# Substitutions in a nanobody directed at RPABC1

The target was subunit RPABC1 of DNA-directed RNA polymerases I, II, and III, from Chytridiomycetes.

Target sequence: MSSAMTPEEEEASRLYRIFKTLLEMVSDRGYQVSQAQSGQSLEEFKQIYCPNGKPDRPNMSFIVKYPDERGGDELLVVFHDEKVGKEIIKMIFKRMEEMRYSRGILVFQKSLTSQAAQIVQEMQQTYHLELFKENELLVNITRHILVPAHEVMSDAEKKQLLQRYRLKEQQLPRIQLGDPIAKYYGLKRGQVVRIIRPSETAGKYVTYRLCW

Starting nanobody, numbered sequentially along the chain: QVQLVESGGGLVQAGGSLRLSCAASGRTDDIVLMGWFRQAQGKEREFVATIFVAVGLTYYTNSVKGRFTISRDDATNTVYLQMNSLKPEDTAIYYCAAETIDNVKGYPSADSFDYWGQGTQVTVSS

All structures and binding effects described here were computed rather than measured.

## V104Y

In the binder's CDR3, V104 only grazed target V139. With V104Y, the complex was predicted to be more stable. The tyrosine packed against target V139 and H144, probably because its ring spanned a gap that valine could not. This mutant became the incumbent, the design to beat.

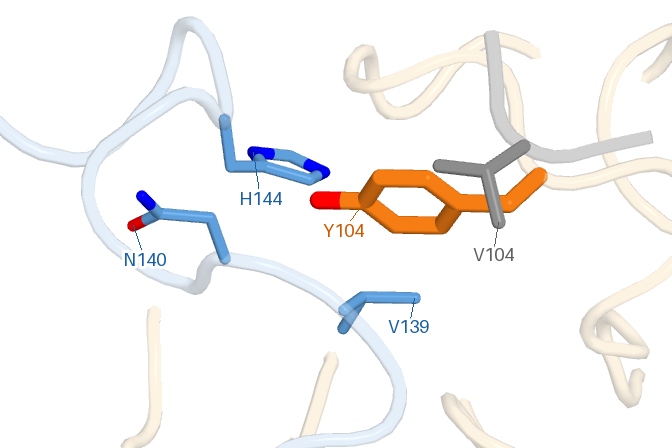
V104Y near target V139, N140 and H144, with the old side chain gray, the new one orange and target residues blue. In every panel, a dashed line is a polar contact in that particular model; the text counts only contacts that most of the models share.

## T58A/Y107E

T58 in CDR2 had no lasting target contact, while Y107 in CDR3 rested on target I145. The T58A/Y107E variant gained predicted affinity and became the incumbent. A58 remained uninvolved and E107 only brushed target H144 and I145, so the contacts did not explain the gain.

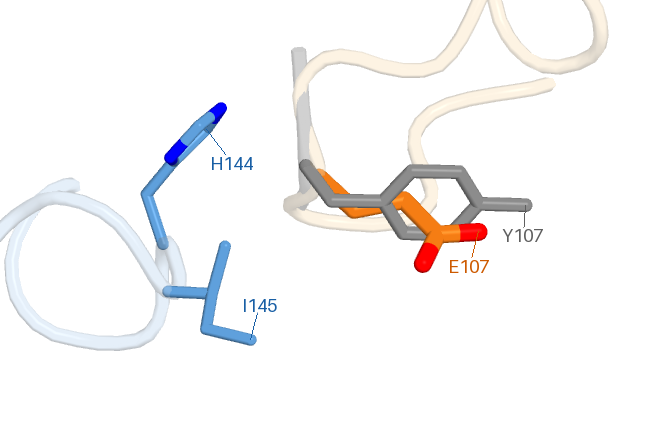
Y107E near target H144 and I145.

## Y104V

This reversion removed the ring lying against target V139 and H144. The mutant was predicted to associate far less readily than the incumbent. Valine scarcely reached V139, and binder G106 lost its backbone hydrogen bond to target I145, suggesting that the ring also steadied its own loop.

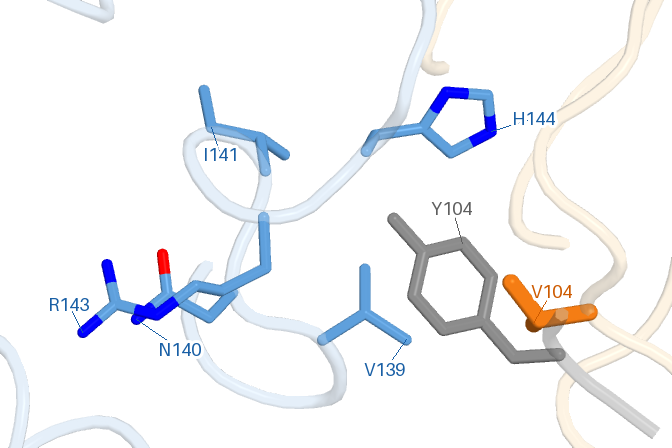
Y104V near target V139, N140 and H144.

## V32R/G106K

V32 in CDR1 packed against target L138 and V139, and G106 in CDR3 bonded backbone to backbone with I145. Predicted affinity after V32R/G106K was greatly reduced. R32 kept only V139, K106 lost steady contact, and the binder shifted, breaking salt bridges to target E10 and R14. Either long, charged side chain may have fitted poorly.

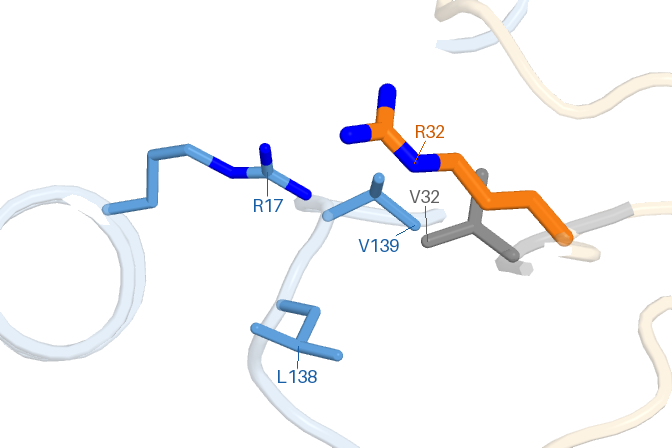
V32R near target R17, L138 and V139.

## D30Q/I101V

D30 in CDR1 formed a salt bridge with target R14. I101 in CDR3 packed against target R17 and L138, and its backbone hydrogen-bonded to R17. With D30Q/I101V, the modelled complex was more stable, and this mutant became the incumbent.

Q30 made no lasting contact, and V101 kept the packing without the hydrogen bond. Binder P108 gained target I145, while Y104 left H144. A subtle resettling of CDR3 may have helped, but neither substitution could be credited alone.

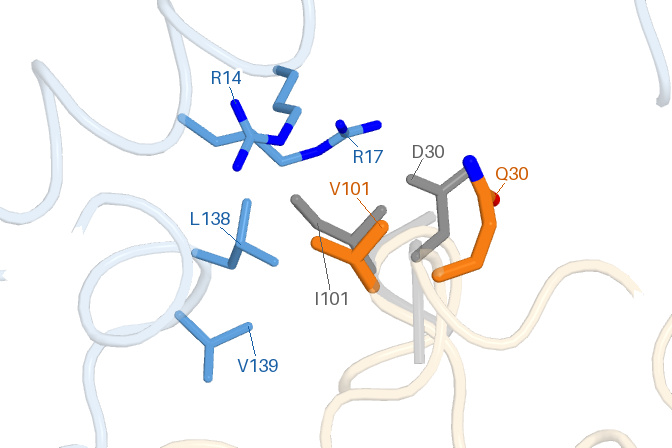
D30Q/I101V near target R14, R17 and L138.

## G106D/E107D

G106 held its backbone bond to target I145, while E107 skimmed H144 and I145. The G106D/E107D variant lost predicted affinity. D106 kept the bond and reached target R143, and D107 stayed peripheral, but binder Y104 lost a hydrogen bond to the backbone of target N140. Replacing flexible glycine may have strained the loop.

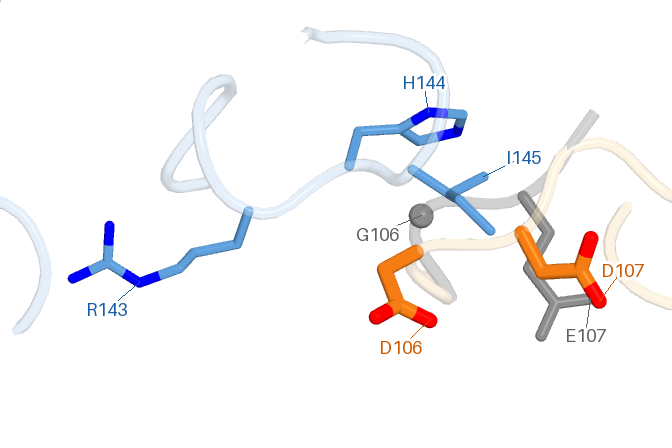
G106D/E107D near target R143, H144 and I145.

## D29V/G106E

D29 in CDR1 lay at the fringe of target L138, and G106 was bonded to I145. The D29V/G106E mutant was predicted to associate less readily than the incumbent. V29 stayed marginal, while E106 kept the bond and packed against target R143. Binder framework residue F47 lost target L146, and L57 lost P180, so the local gain perhaps came at the expense of the wider fit.

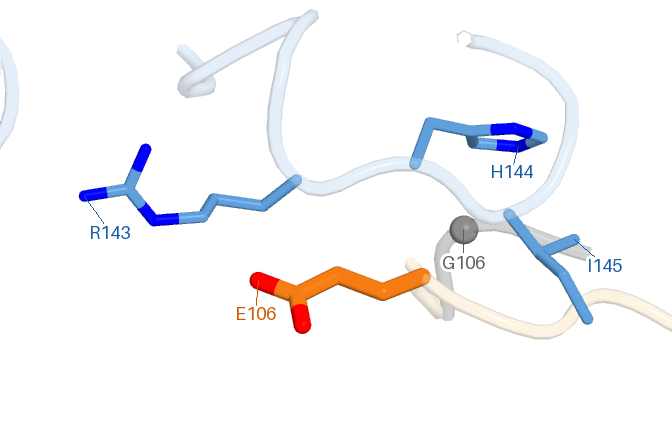
G106E near target R143, H144 and I145.

## V101A

Binder V101 rested on target R17 and L138. Predicted affinity after V101A was essentially unchanged. Alanine kept R17 but not L138, suggesting that the latter contact contributed little. The incumbent, with valine, was retained.

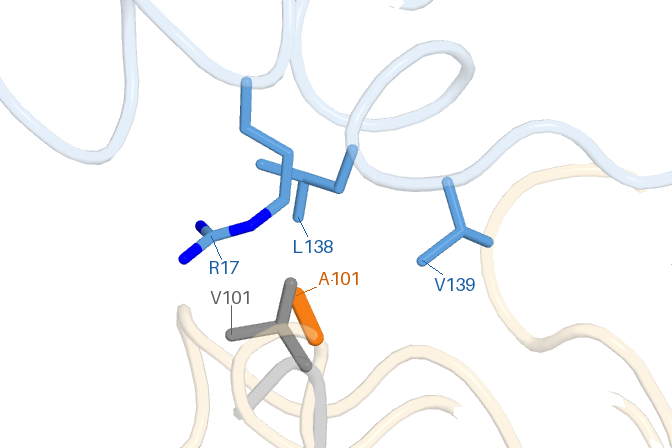
V101A near target R17, L138 and V139.

## V55W/L57M

In CDR2, V55 packed against the target's helical residues E136, I141 and P180, and L57 against P180 and I181. With V55W/L57M, the complex was predicted to be less stable.

W55 additionally reached target F132 and K183 and hydrogen-bonded to the E136 backbone, while M57 added I141. However, binder F52 lost target V139, and P108 lost I145. The new side chains may have nudged the binder off these other contacts.

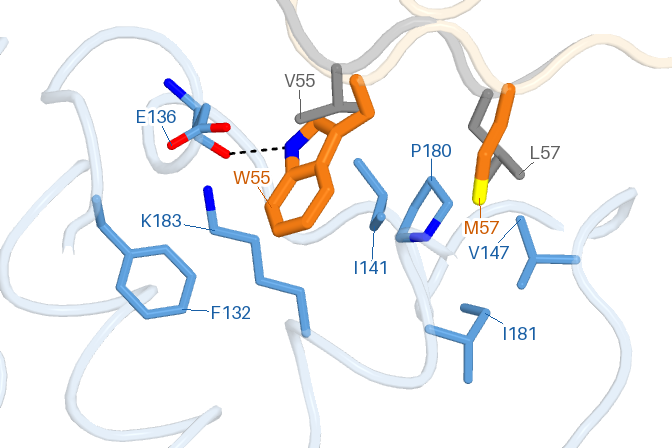
V55W/L57M near target F132, E136, I141, P180 and I181.

## V55R

Here V55, seated on target E136, I141 and P180, was replaced alone. The V55R variant lost much of its predicted affinity. Arginine formed a salt bridge with E136 but gave up I141 and approached the positive target K183. Repulsion and poorer hydrophobic packing probably outweighed the new ion pair.

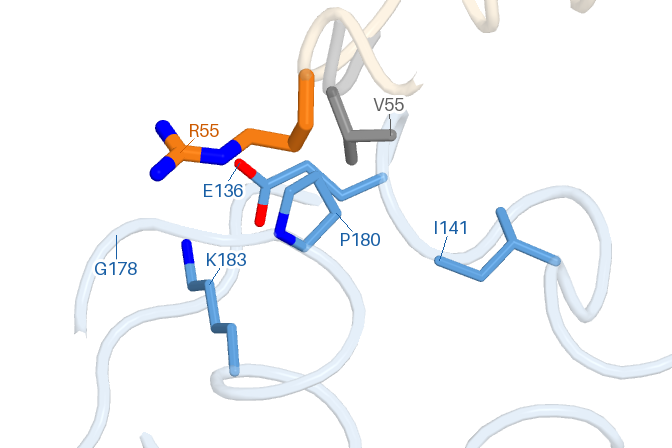
V55R near target E136, I141, P180 and K183.

## F52K/P108W

F52 in CDR2 lay against target V139, I141 and H144, and P108 in CDR3 against H144, I145 and L146. The F52K/P108W mutant was predicted to associate far less readily than the incumbent. No reliable binding orientation emerged, so new contacts could not be assigned. A buried charge or an oversized ring could each have disrupted this largely nonpolar patch.

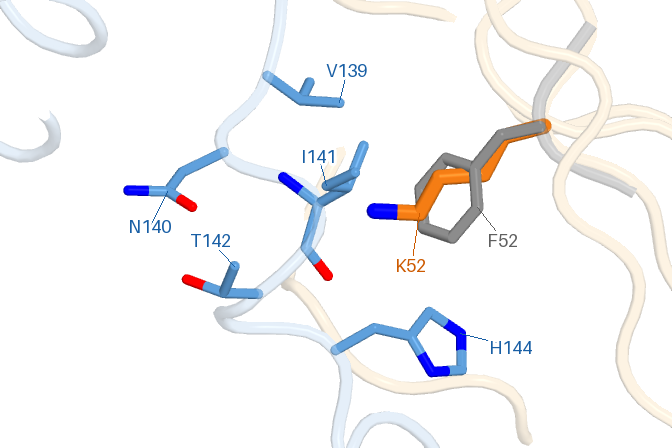
F52K, with the variant superimposed on the earlier design's pose, near target V139, I141 and H144.

## Q30D/G106D

Binder Q30 had no stable partner, and G106 bonded to the backbone of target I145. Predicted affinity after Q30D/G106D was sharply reduced. The restored D30 did not recover its salt bridge. D106 kept the backbone bond and touched target R143 and H144, but binder Y104 again lost its bond to N140, consistent with a distorted loop.

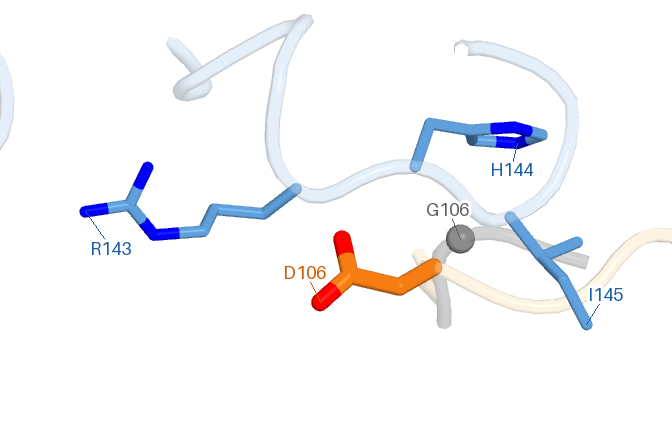
G106D near target R143, H144 and I145.

## V55I/Y104N

V55 touched target E136, I141 and P180, while Y104 packed against V139 and bonded to the N140 backbone. With V55I/Y104N, the modelled complex was far less stable. I55 preserved valine's contacts, whereas N104 only grazed target V139 and H144, making the missing ring the likelier cause.

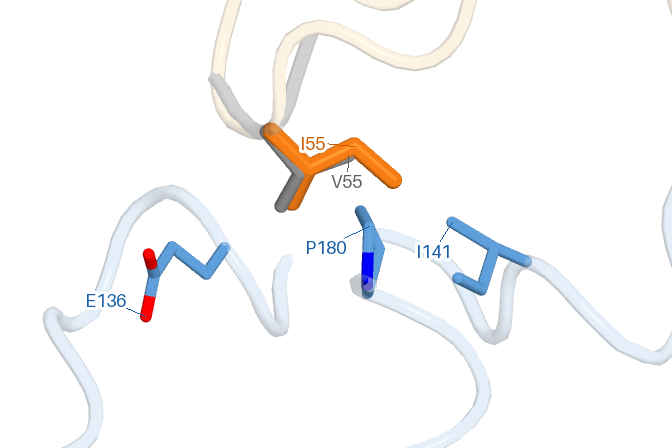
V55I near target E136, I141 and P180.

## V32I/Y104S

Binder V32 rested on target L138 and V139, and Y104 engaged V139 and N140. The V32I/Y104S variant suffered a large loss of predicted affinity. I32 kept only V139, and S104 had no lasting contact. Serine was probably too short to stand in for tyrosine, although I32 may have shared responsibility.

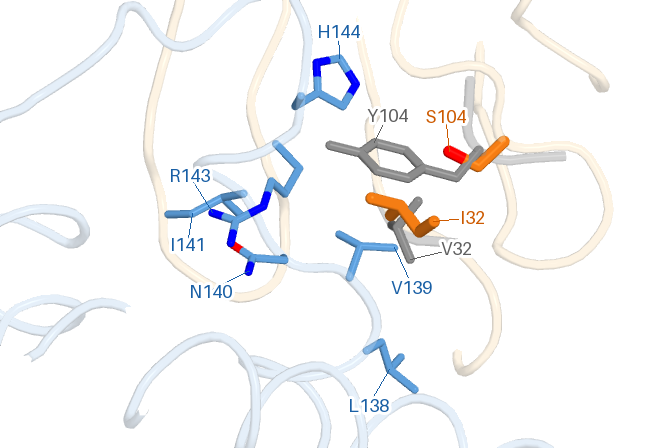
V32I/Y104S near target L138, V139 and N140.

## Y104W

This substitution exchanged the tyrosine at target V139 and N140 for a larger aromatic residue. The mutant was predicted to associate about as readily as the incumbent. Tryptophan packed against target V139 and H144 without the N140 hydrogen bond, suggesting that a broad ring could compensate for that bond. The incumbent kept its tyrosine.

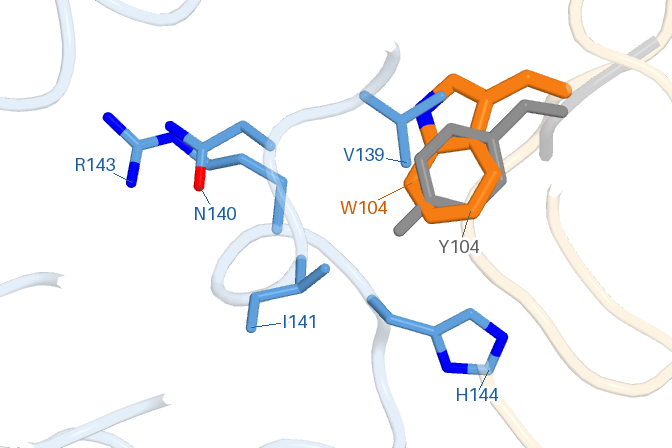
Y104W near target V139, N140 and H144.

## Y104K

Lysine was next to replace the tyrosine engaging target V139 and N140. Predicted affinity after Y104K was greatly reduced. K104 found no steady partner, and binder F47, F52 and A54 lost target L146, V139 and E136, respectively. A flexible, charged chain apparently could not provide the support of a flat ring.

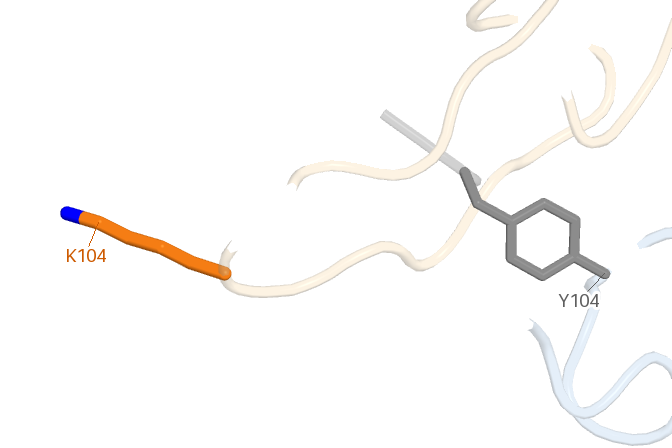
Y104K, with the old binder superimposed on the new pose and no target residue close enough to be drawn.

## Y59W/Y104G

Y59 in CDR2 packed against target loop residues L146 and V147, and Y104 met V139 and N140. With Y59W/Y104G, the complex was predicted to be much less stable. W59 kept both contacts, but G104 scarcely touched target H144. The losses seen with Y104K recurred, pointing to the absent ring as the probable cause.

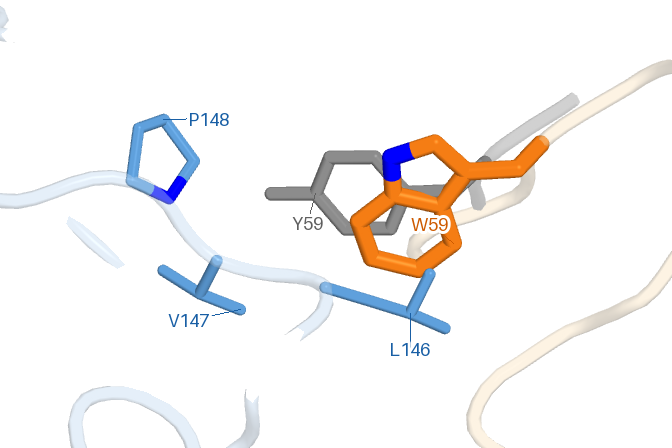
Y59W near target L146, V147 and P148.

## D29L/Y104L

Binder D29 skirted target L138, while Y104 contacted V139 and N140. The D29L/Y104L variant lost much of its predicted affinity. L29 remained marginal. L104 packed against V139 without bonding to N140, and binder F47, F52 and A54 again lost contacts. Hydrophobicity alone seemed insufficient at position 104, though leucine was not tested by itself.

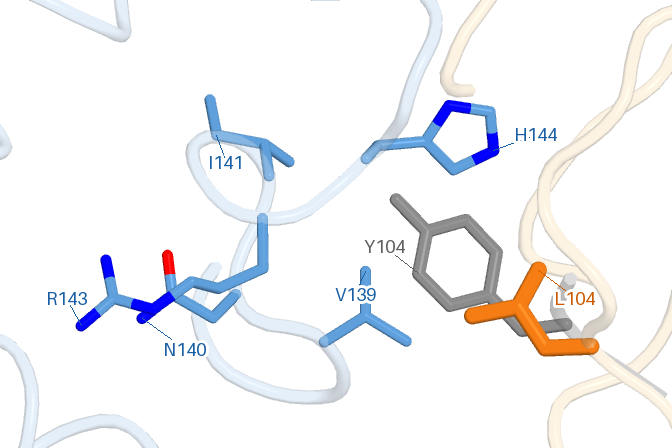
Y104L near target V139, N140 and H144.

## D30Q/T58A/I101V/V104Y/Y107E

The last incumbent, carrying these substitutions, was the best design overall. It had a confidently modelled interface and was predicted to bind far better than the starting nanobody.

Final sequence: QVQLVESGGGLVQAGGSLRLSCAASGRTDQIVLMGWFRQAQGKEREFVATIFVAVGLAYYTNSVKGRFTISRDDATNTVYLQMNSLKPEDTAIYYCAAETVDNYKGEPSADSFDYWGQGTQVTVSS

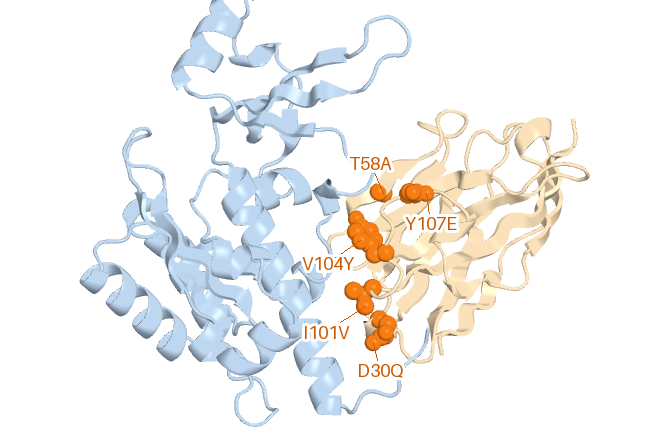
The final complex, with the target pale blue, the binder pale orange and side chains differing from the start shown as orange spheres.

## What the predictions favored for this target

The interface centered on the largely nonpolar target stretch from L138 to V147. The clearest preference was for a large aromatic residue at binder position 104, beside target V139. Tyrosine and tryptophan served about equally, whereas every mutant that removed the ring fared far worse.

Around it, the best design placed hydrophobic binder residues V32 on L138 and V139, F52 on V139, I141 and H144, F47 and Y59 on L146, and P108 on H144 through L146. Compact, nonpolar A54, V55 and L57 covered the neighboring target helices. Binder R27 and D102 formed salt bridges with target E10 and R17, although neither was varied. Position 101 accepted valine or alanine.

Glycine appeared preferable at binder position 106, bonded to the I145 backbone: every mutant with a charged residue there did worse, though each carried a second substitution. The predictions also disfavored arginine at 55, near target K183, and the paired changes V32R/G106K, F52K/P108W and V55W/L57M. Extra local contacts were repeatedly accompanied by losses elsewhere, so the predictions favored preserving the fit of the whole interface.